# Tuning an antibody Fv against a Streptobacillus UPF0033 protein

The starting design is an antibody Fv that sits against the strands and adjoining loops of a UPF0033 domain-containing protein from Streptobacillus. All structures and outcomes here are computed, and none is measured.

Target sequence: MIEECFGEICPIPFLKFEKIFKEINTGENFTIIVDHSCAKVKIENFCKNKNIRFKIFEPINGIWEITVWK

Starting design: VH: DVHLQESGPGLVKPSQSLSLTCYVTGYSITSEYLWTWIRQFPGNKLEWMGYIDDDGDTIYNPSLKNRISITRDTSKNQFFLKLNSVTAEDTASYYCAAFNRRASPESDYWGQGTTLTVSS VL: QIVLTQSPAIMSASPGEKVTLTCSASSTIHPVFIYWYQQKPGSSPKLWIYSASNLASGVPARFSGSGSGTSYSLTISSLEAEDGASYFCHQLLYLSITFGGGTKLEIK

Folding the sequences together gives this model.
């Protein structure tokens, strides 16, 4: 599952991230794509603070592909 | 610039395992790339096989699940492909490649490829 | 897993003609994740177009890329003999790496 947040600023991508993370089951994953650094940082910090497994890749400058496992 | 070079046996018999090595220079395999194996069949079709990322995590093509293993040796700056139980359908040119996880138009690198034939 | 379909598998055209190669995806892909590769016989594939529409370094201006959703294309505005090659579309995501079947462009 991929959620695209192009052009969306804080807090919108983070709120979408939280909603999806709550809705998925243990053992599932999803990808959220953001293009604002505030959203990237908020999601990254949330995952680090909660010990959530994640990977961040930057396919083109200023666009972040964040994959998260529950 | 990253340089990749494949090395392998050229010929493997059916039911055996093929083993390939990718020698990497210019960057560490702990750099933010997807260190990838791709094969090209007779008839030109490309198939990604799988990769090992900079953290050592692997992702495999589901069609090769249970036959494929990709590993690395960071001290030698090399990564490896093992494909078990090969058949004639595995005859292909095998490439190692590094796919970019940073925004750069020149960041994808391919080896020259090595042909592997599965034959009795 | 996303499937990329390129048709036809072989196409012939003459120098000076406009050529359009197509790539269809089994589900929606954002253009940022779509790449094109050119491959000549005896060589490995080379990045030609990245993020659907951006030319890689050294690619002639007669090439262009476009598309969105499930439909992407590579266009050569005026074909030259040196453009004869196989062209592959490609999608790169962390969990999904896919190549199209390729179109071999033959020069008449």
């Amino acid at each position: 599952m991929i959620e695209e947040c192009f052009g969306e600023i804080c807090p919108i991508p983070f709120l979408k991230f939280e909603k999806i993370f709550k809705e998925i089951n243990t053992g599932e994953n999803f990808t959220i794509i953001v293009d604002h650094s505030c959203a990237k940082v908020k999601i990254e910090n949330f995952c680090k603070n909660k010990n959530i497994r994640f990977k961040i890749f930057e396919p083109i400058n200023g666009i972040w592909e964040i994959t998260v496992w529950k | 610039d990253v340089h990749l070079q494949e090395s392998g046996p050229g010929l493997v018999k059916p039911s055996q395992s093929l083993s390939l090595t990718c020698y990497v220079t210019g960057y560490s395999i702990t750099s933010e790339y997807l260190w990838t194996w791709i094969r090209q069949f007779p008839g030109n079709k490309l198939e990604w096989m799988g990769y090992i990322d900079d953290d050592g995590d692997t992702i495999y093509n589901p069609s090769l699940k249970n036959r494929i293993s990709i590993t690395r040796d960071t001290s030698k700056n090399q990564f490896f492909l093992k494909l078990n139980s090969v058949t004639a359908e595995d005859t292909a040119s095998y490439y190692c490649a590094a796919f970019n996880r940073r925004a750069s138009p020149e960041s994808d690198y391919w080896g020259q490829g090595t042909t592997l034939t599965v034959s009795s | 897993q996303i499937v990329l379909t390129q048709s036809p598998a072989i196409m012939s055209a003459s120098p000076g003609e406009k050529v359009t190669l197509t790539c269809s995806a089994s589900s929606t892909i954002h253009p940022v994740f779509i790449y094109w590769y050119q491959q000549k016989p005896g060589s490995s594939p080379k990045l030609w177009i990245y993020s659907a529409s951006n030319l890689a370094s050294g690619v002639p201006a007669r090439f262009s890329g476009s598309g969105s959703g499930t439909s992407y294309s590579l266009t050569i505005s005026s074909l030259e003999a040196e453009d004869g090659a196989s062209y592959f579309c490609h999608q790169l995501l962390y969990l999904s790496i896919t190549f199209g079947g390729g179109t071999k462009l033959e020069i008449k």

HC and LC mark the binder's heavy and light chains, each numbered sequentially. HC D53, D55 and D57 form salt bridges with target K55, while HC R101 and A103 hydrogen-bond backbone to backbone with target E58. Target F57 lies against HC L34, HC R101 and LC Y94, and LC V32 and F33 cover the target loop around P59 and I60.

Each round modifies the reference, the best design so far.

## Round 1: HC D55E/LC L93Y

HC D55 pairs with target K55, and LC L93 grazes target I2 and E65. What do a longer acid and a tyrosine do here?

Prediction: The variant ranks far worse, with no reliable placement on the target. Either larger side chain may fit poorly, but their effects cannot be separated.

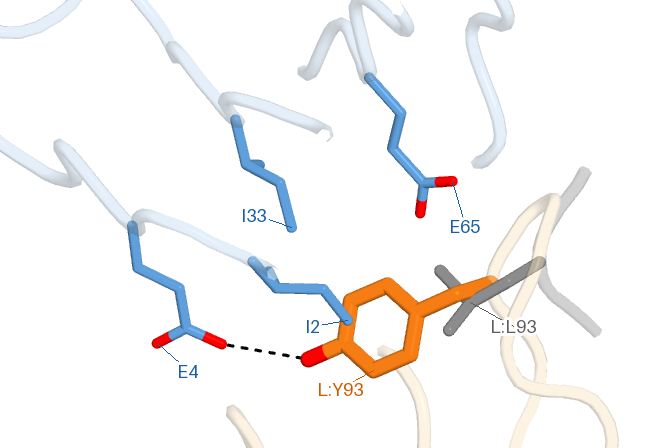
LC L93Y near target I2 and E65, with the old side chain gray, the new one orange and target residues blue. These views use one predicted model apiece and draw its polar contacts as dashes; some don't hold up in repeat predictions, and the text doesn't count them.

## Round 2: HC R102F/LC Y50G

HC R102 brushes target E58 and P59, while framework residue LC Y50 makes no consistent contact. How do phenylalanine and glycine fare in their places?

Prediction: Together they are predicted to be very harmful, and no dependable complex emerges. The sparse original contacts do not explain why.

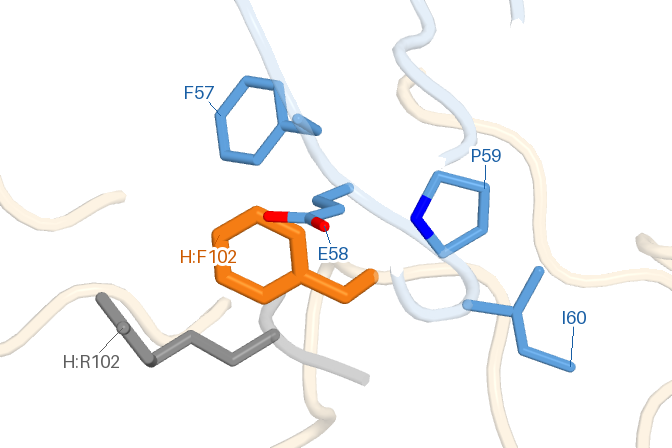
HC R102F, overlaid on the earlier pose, near target E58 and P59.

## Round 3: HC L34D

HC L34 rests against target F57. What happens when it becomes aspartate?

Prediction: The design is predicted to bind far more weakly, and its position is uncertain. Burying a charge beside a nonpolar ring is probably costly.

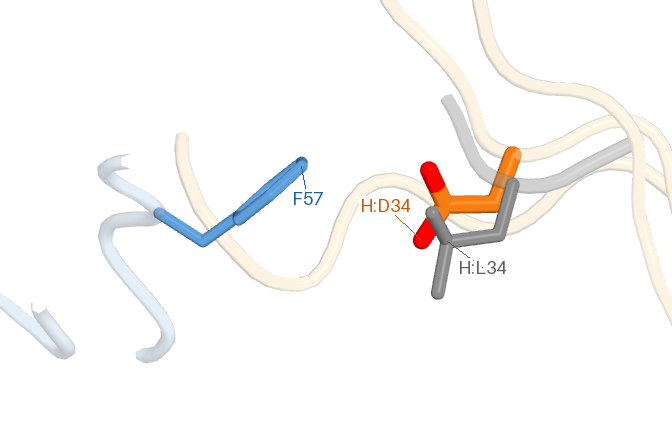
HC L34D, overlaid on the earlier pose, beside target F57.

## Round 4: LC Y94R

LC Y94 touches target K55, F57 and W69, and its backbone hydrogen-bonds to target E65. How does arginine compare?

Prediction: It ranks worse, without a clear binding mode. A positive charge may be unwelcome so near target K55.

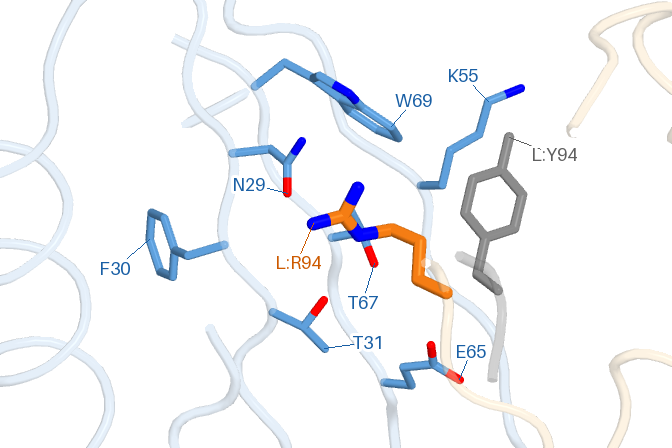
LC Y94R, overlaid on the earlier pose, near target K55, E65 and W69.

## Round 5: HC R101W

Besides its backbone bond to target E58, HC R101 contacts target F57 and forms a salt bridge with target E65. What follows from exchanging its charge for tryptophan's rings?

Prediction: This design ranks better and becomes the reference. HC W101 gives up the salt bridge, keeps the backbone bond and spreads over target K55, I56 and F57, a broader fit that likely repays the loss. Elsewhere, HC D57, LC F33 and LC Y50 gain packing against target K55, F57 and I60, respectively.

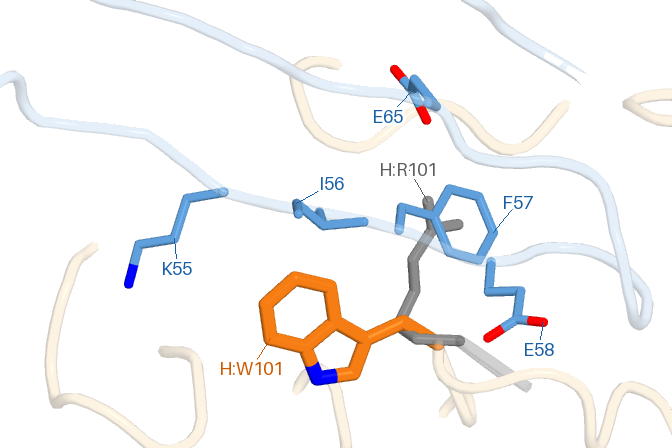
HC R101W with target K55, I56, F57, E58 and E65.

## Round 6: HC W101F

HC W101 lies along target K55 through F57. What does the smaller ring of phenylalanine do?

Prediction: The variant is predicted to bind more weakly. HC F101 holds target F57 and the E58 backbone but misses K55 and I56, and LC F33 loses target F57 and E65. Tryptophan's reach seems to matter beyond aromatic character alone.

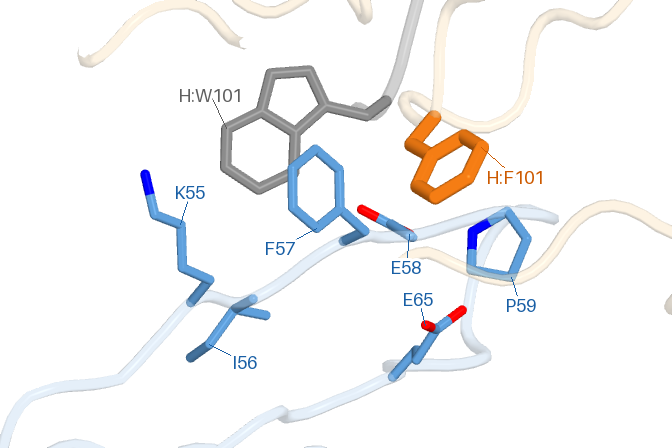
HC W101F with target K55, I56, F57 and E58.

## Round 7: LC Y94I

In the reference, LC Y94 meets target K55 and W69 and bonds through its backbone to target E65. How does branched, nonpolar isoleucine fare?

Prediction: It ranks far worse and yields no trustworthy pose. In this setting, the tyrosine's broad surface may be needed to steady the interface.

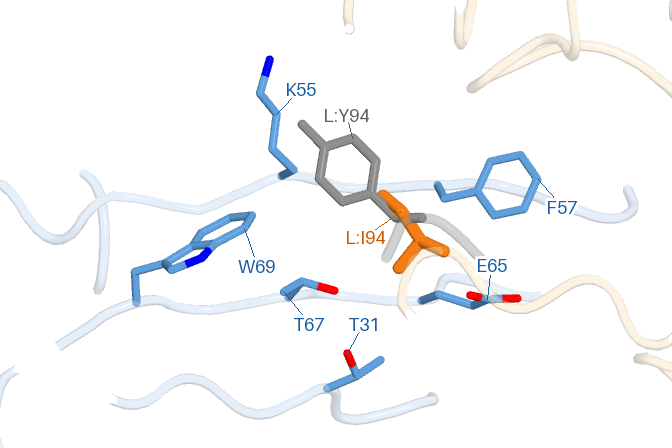
LC Y94I with target K55, E65 and W69.

## Round 8: HC A103P

HC A103 touches target E58 and N61 and pairs with the E58 backbone. What is the effect of a rigid proline?

Prediction: The replacement is predicted to be very harmful, leaving the docking unresolved. Proline has no backbone NH and restricts loop shape, so it probably disrupts the pairing.

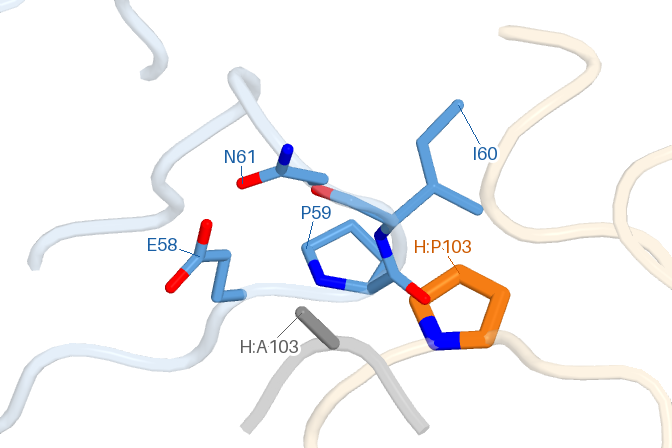
HC A103P, overlaid on the earlier pose, near target E58 through N61.

## Round 9: LC L93R/Y94I

LC L93 lies against target E65, while LC Y94 bonds to that residue and touches target K55 and W69. What happens when arginine and isoleucine arrive together?

Prediction: The pair is predicted to bind more tightly, and both replacements join the reference. LC R93 forms a salt bridge with target E65. LC I94 keeps the backbone bond and nestles among target K55, I56, F57, E65 and T67. HC I59 gains target K55 and W69, although the HC D55 salt bridge and the packing by HC D57 and LC Y50 disappear.

Only LC L93R separates this variant from round 7, so its salt bridge may hold the loop where isoleucine fits. A replacement's value can depend on its neighbors.

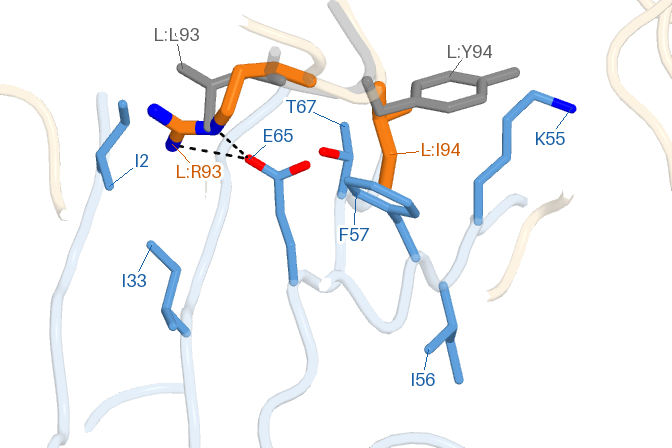
LC L93R/Y94I with target K55, F57, E65 and T67.

## Round 10: HC A103P

HC A103 now touches target P59 and still pairs with the E58 backbone. How does proline behave in this background?

Prediction: The design ranks far worse. HC P103 meets target P59 and I60 but lacks the backbone bond, the likely reason the binder shifts. New contacts form elsewhere, while HC I59 and W101 lose target K55.

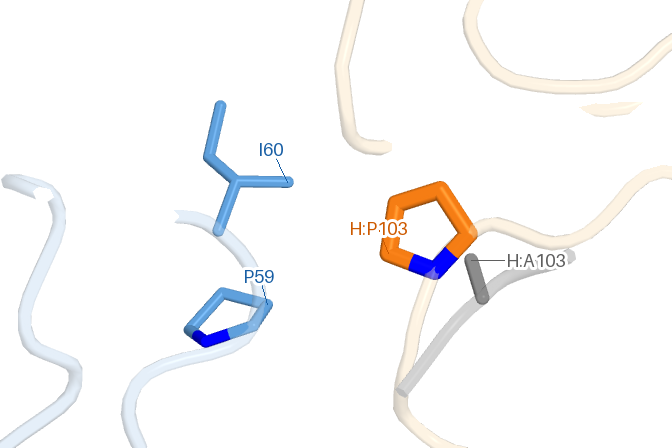
HC A103P near target P59 and I60, with the old binder overlaid on the new pose.

## Round 11: LC Y35T/I94V

LC Y35 skims target F57 and P59, and LC I94 sits among target K55 through F57, E65 and T67. What comes of shrinking them to threonine and valine?

Prediction: Far weaker binding is predicted, with no settled orientation. Lost packing is plausible, though neither replacement can be singled out.

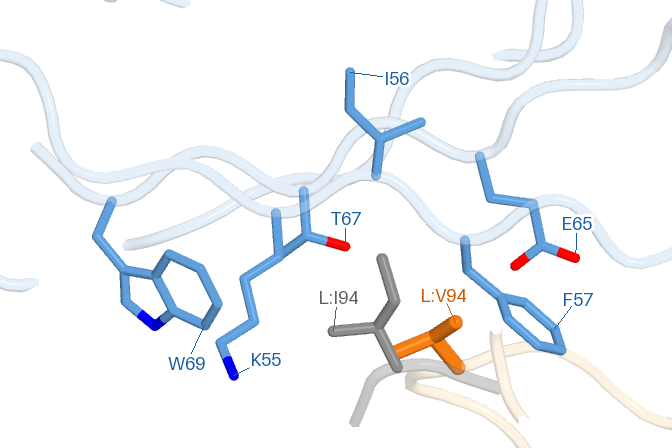
LC I94V with target K55, F57, E65 and T67.

## Round 12: LC L92F/R93L

LC L92 contacts target F57, and LC R93 pairs with target E65. How do phenylalanine and leucine compare?

Prediction: They rank far worse, and the binder cannot be placed reliably. Leucine again precedes LC I94, as in round 7, so the missing salt bridge is a suspect, but phenylalanine may contribute.

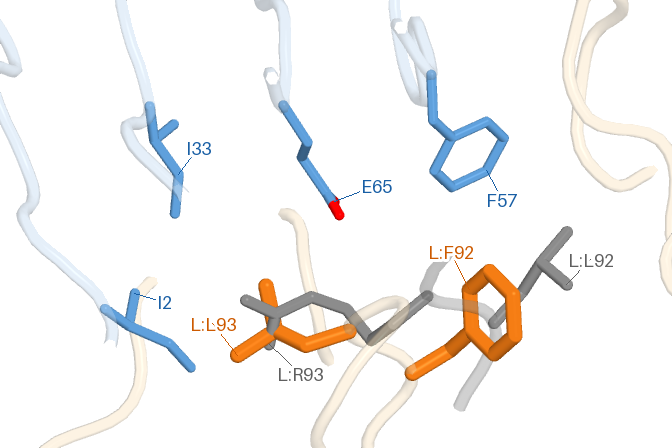
LC L92F/R93L with target F57 and E65.

## Round 13: LC L92R

LC L92 leans on target F57. What does arginine do there?

Prediction: The replacement is predicted to be helpful and is carried forward. LC R92 also lies against target F57, so the contacts leave the gain unexplained. Arginine can interact favorably with aromatic rings, which is one possibility.

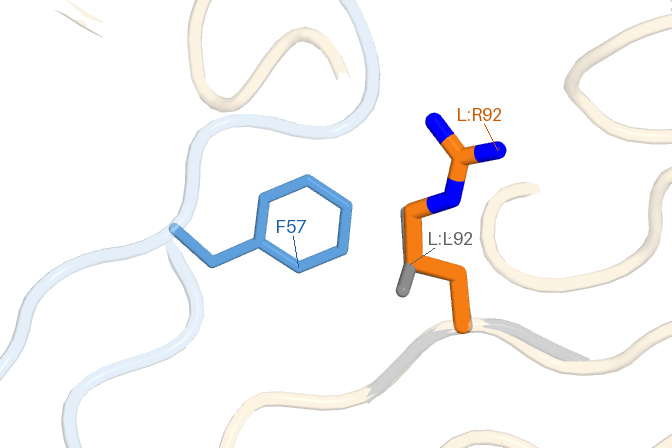
LC L92R beside target F57.

## Round 14: HC A103P

HC A103 here contacts target E58, I60 and N61, with its backbone bond intact. What does proline do with LC R92 present?

Prediction: It ranks far worse. The binder shifts, HC P103 rests on target P59 and I60, and both it and HC W101 lack their backbone bonds to target E58. A new bond from HC R102 to that backbone apparently cannot compensate.

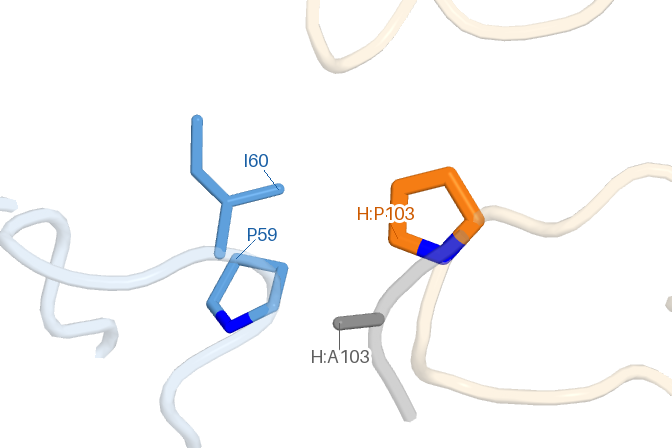
HC A103P beside target P59 and I60, with the old binder superimposed on the new pose.

## Round 15: LC F33L

LC F33 touches target I33, F57, P59 and E65. How does leucine, also nonpolar, compare?

Prediction: The variant is predicted to bind far more weakly. LC L33 retains only target P59, and the LC R93 salt bridge breaks, although that of HC D55 returns. The ring probably fills this space and supports its neighbors.

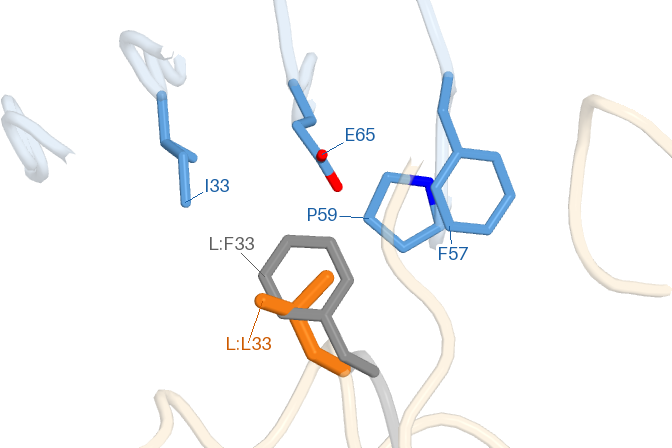
LC F33L with target I33, F57, P59 and E65.

## Round 16: HC Y51F

HC Y51 only just reaches target K55. What happens without its hydroxyl?

Prediction: The design ranks far worse. HC F51 has no persistent target contact, and LC I94 loses target I66. These small changes do not account for so large a drop.

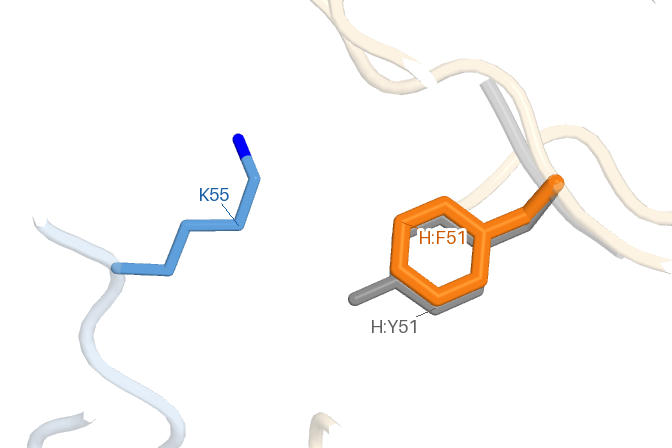
HC Y51F near target K55.

## The final design: HC R101W/LC L92R/L93R/Y94I

The best design comes from round 13. It ranks far better than the start, and its interface is predicted with confidence.

Final sequence: VH: DVHLQESGPGLVKPSQSLSLTCYVTGYSITSEYLWTWIRQFPGNKLEWMGYIDDDGDTIYNPSLKNRISITRDTSKNQFFLKLNSVTAEDTASYYCAAFNWRASPESDYWGQGTTLTVSS VL: QIVLTQSPAIMSASPGEKVTLTCSASSTIHPVFIYWYQQKPGSSPKLWIYSASNLASGVPARFSGSGSGTSYSLTISSLEAEDGASYFCHQRRILSITFGGGTKLEIK

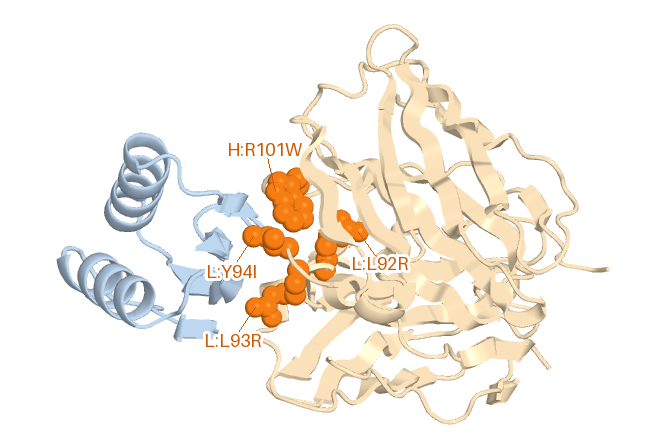
The final complex, with the target pale blue, the binder pale orange and side chains changed from the start as orange spheres.

## What this target wants

The predictions favor broad coverage of the target strand from K55 to F57, with tryptophan at HC 101, phenylalanine at LC 33 and arginine at LC 92. Isoleucine suits LC 94 when arginine at LC 93 pairs with target E65. Acidic HC D53 and D57 meet target K55, while HC W101 and A103 hold the backbone of target E58.

They disfavor proline at HC 103, aspartate at HC 34, arginine at LC 94, trimming HC W101 or LC F33, and removing the hydroxyl of HC Y51.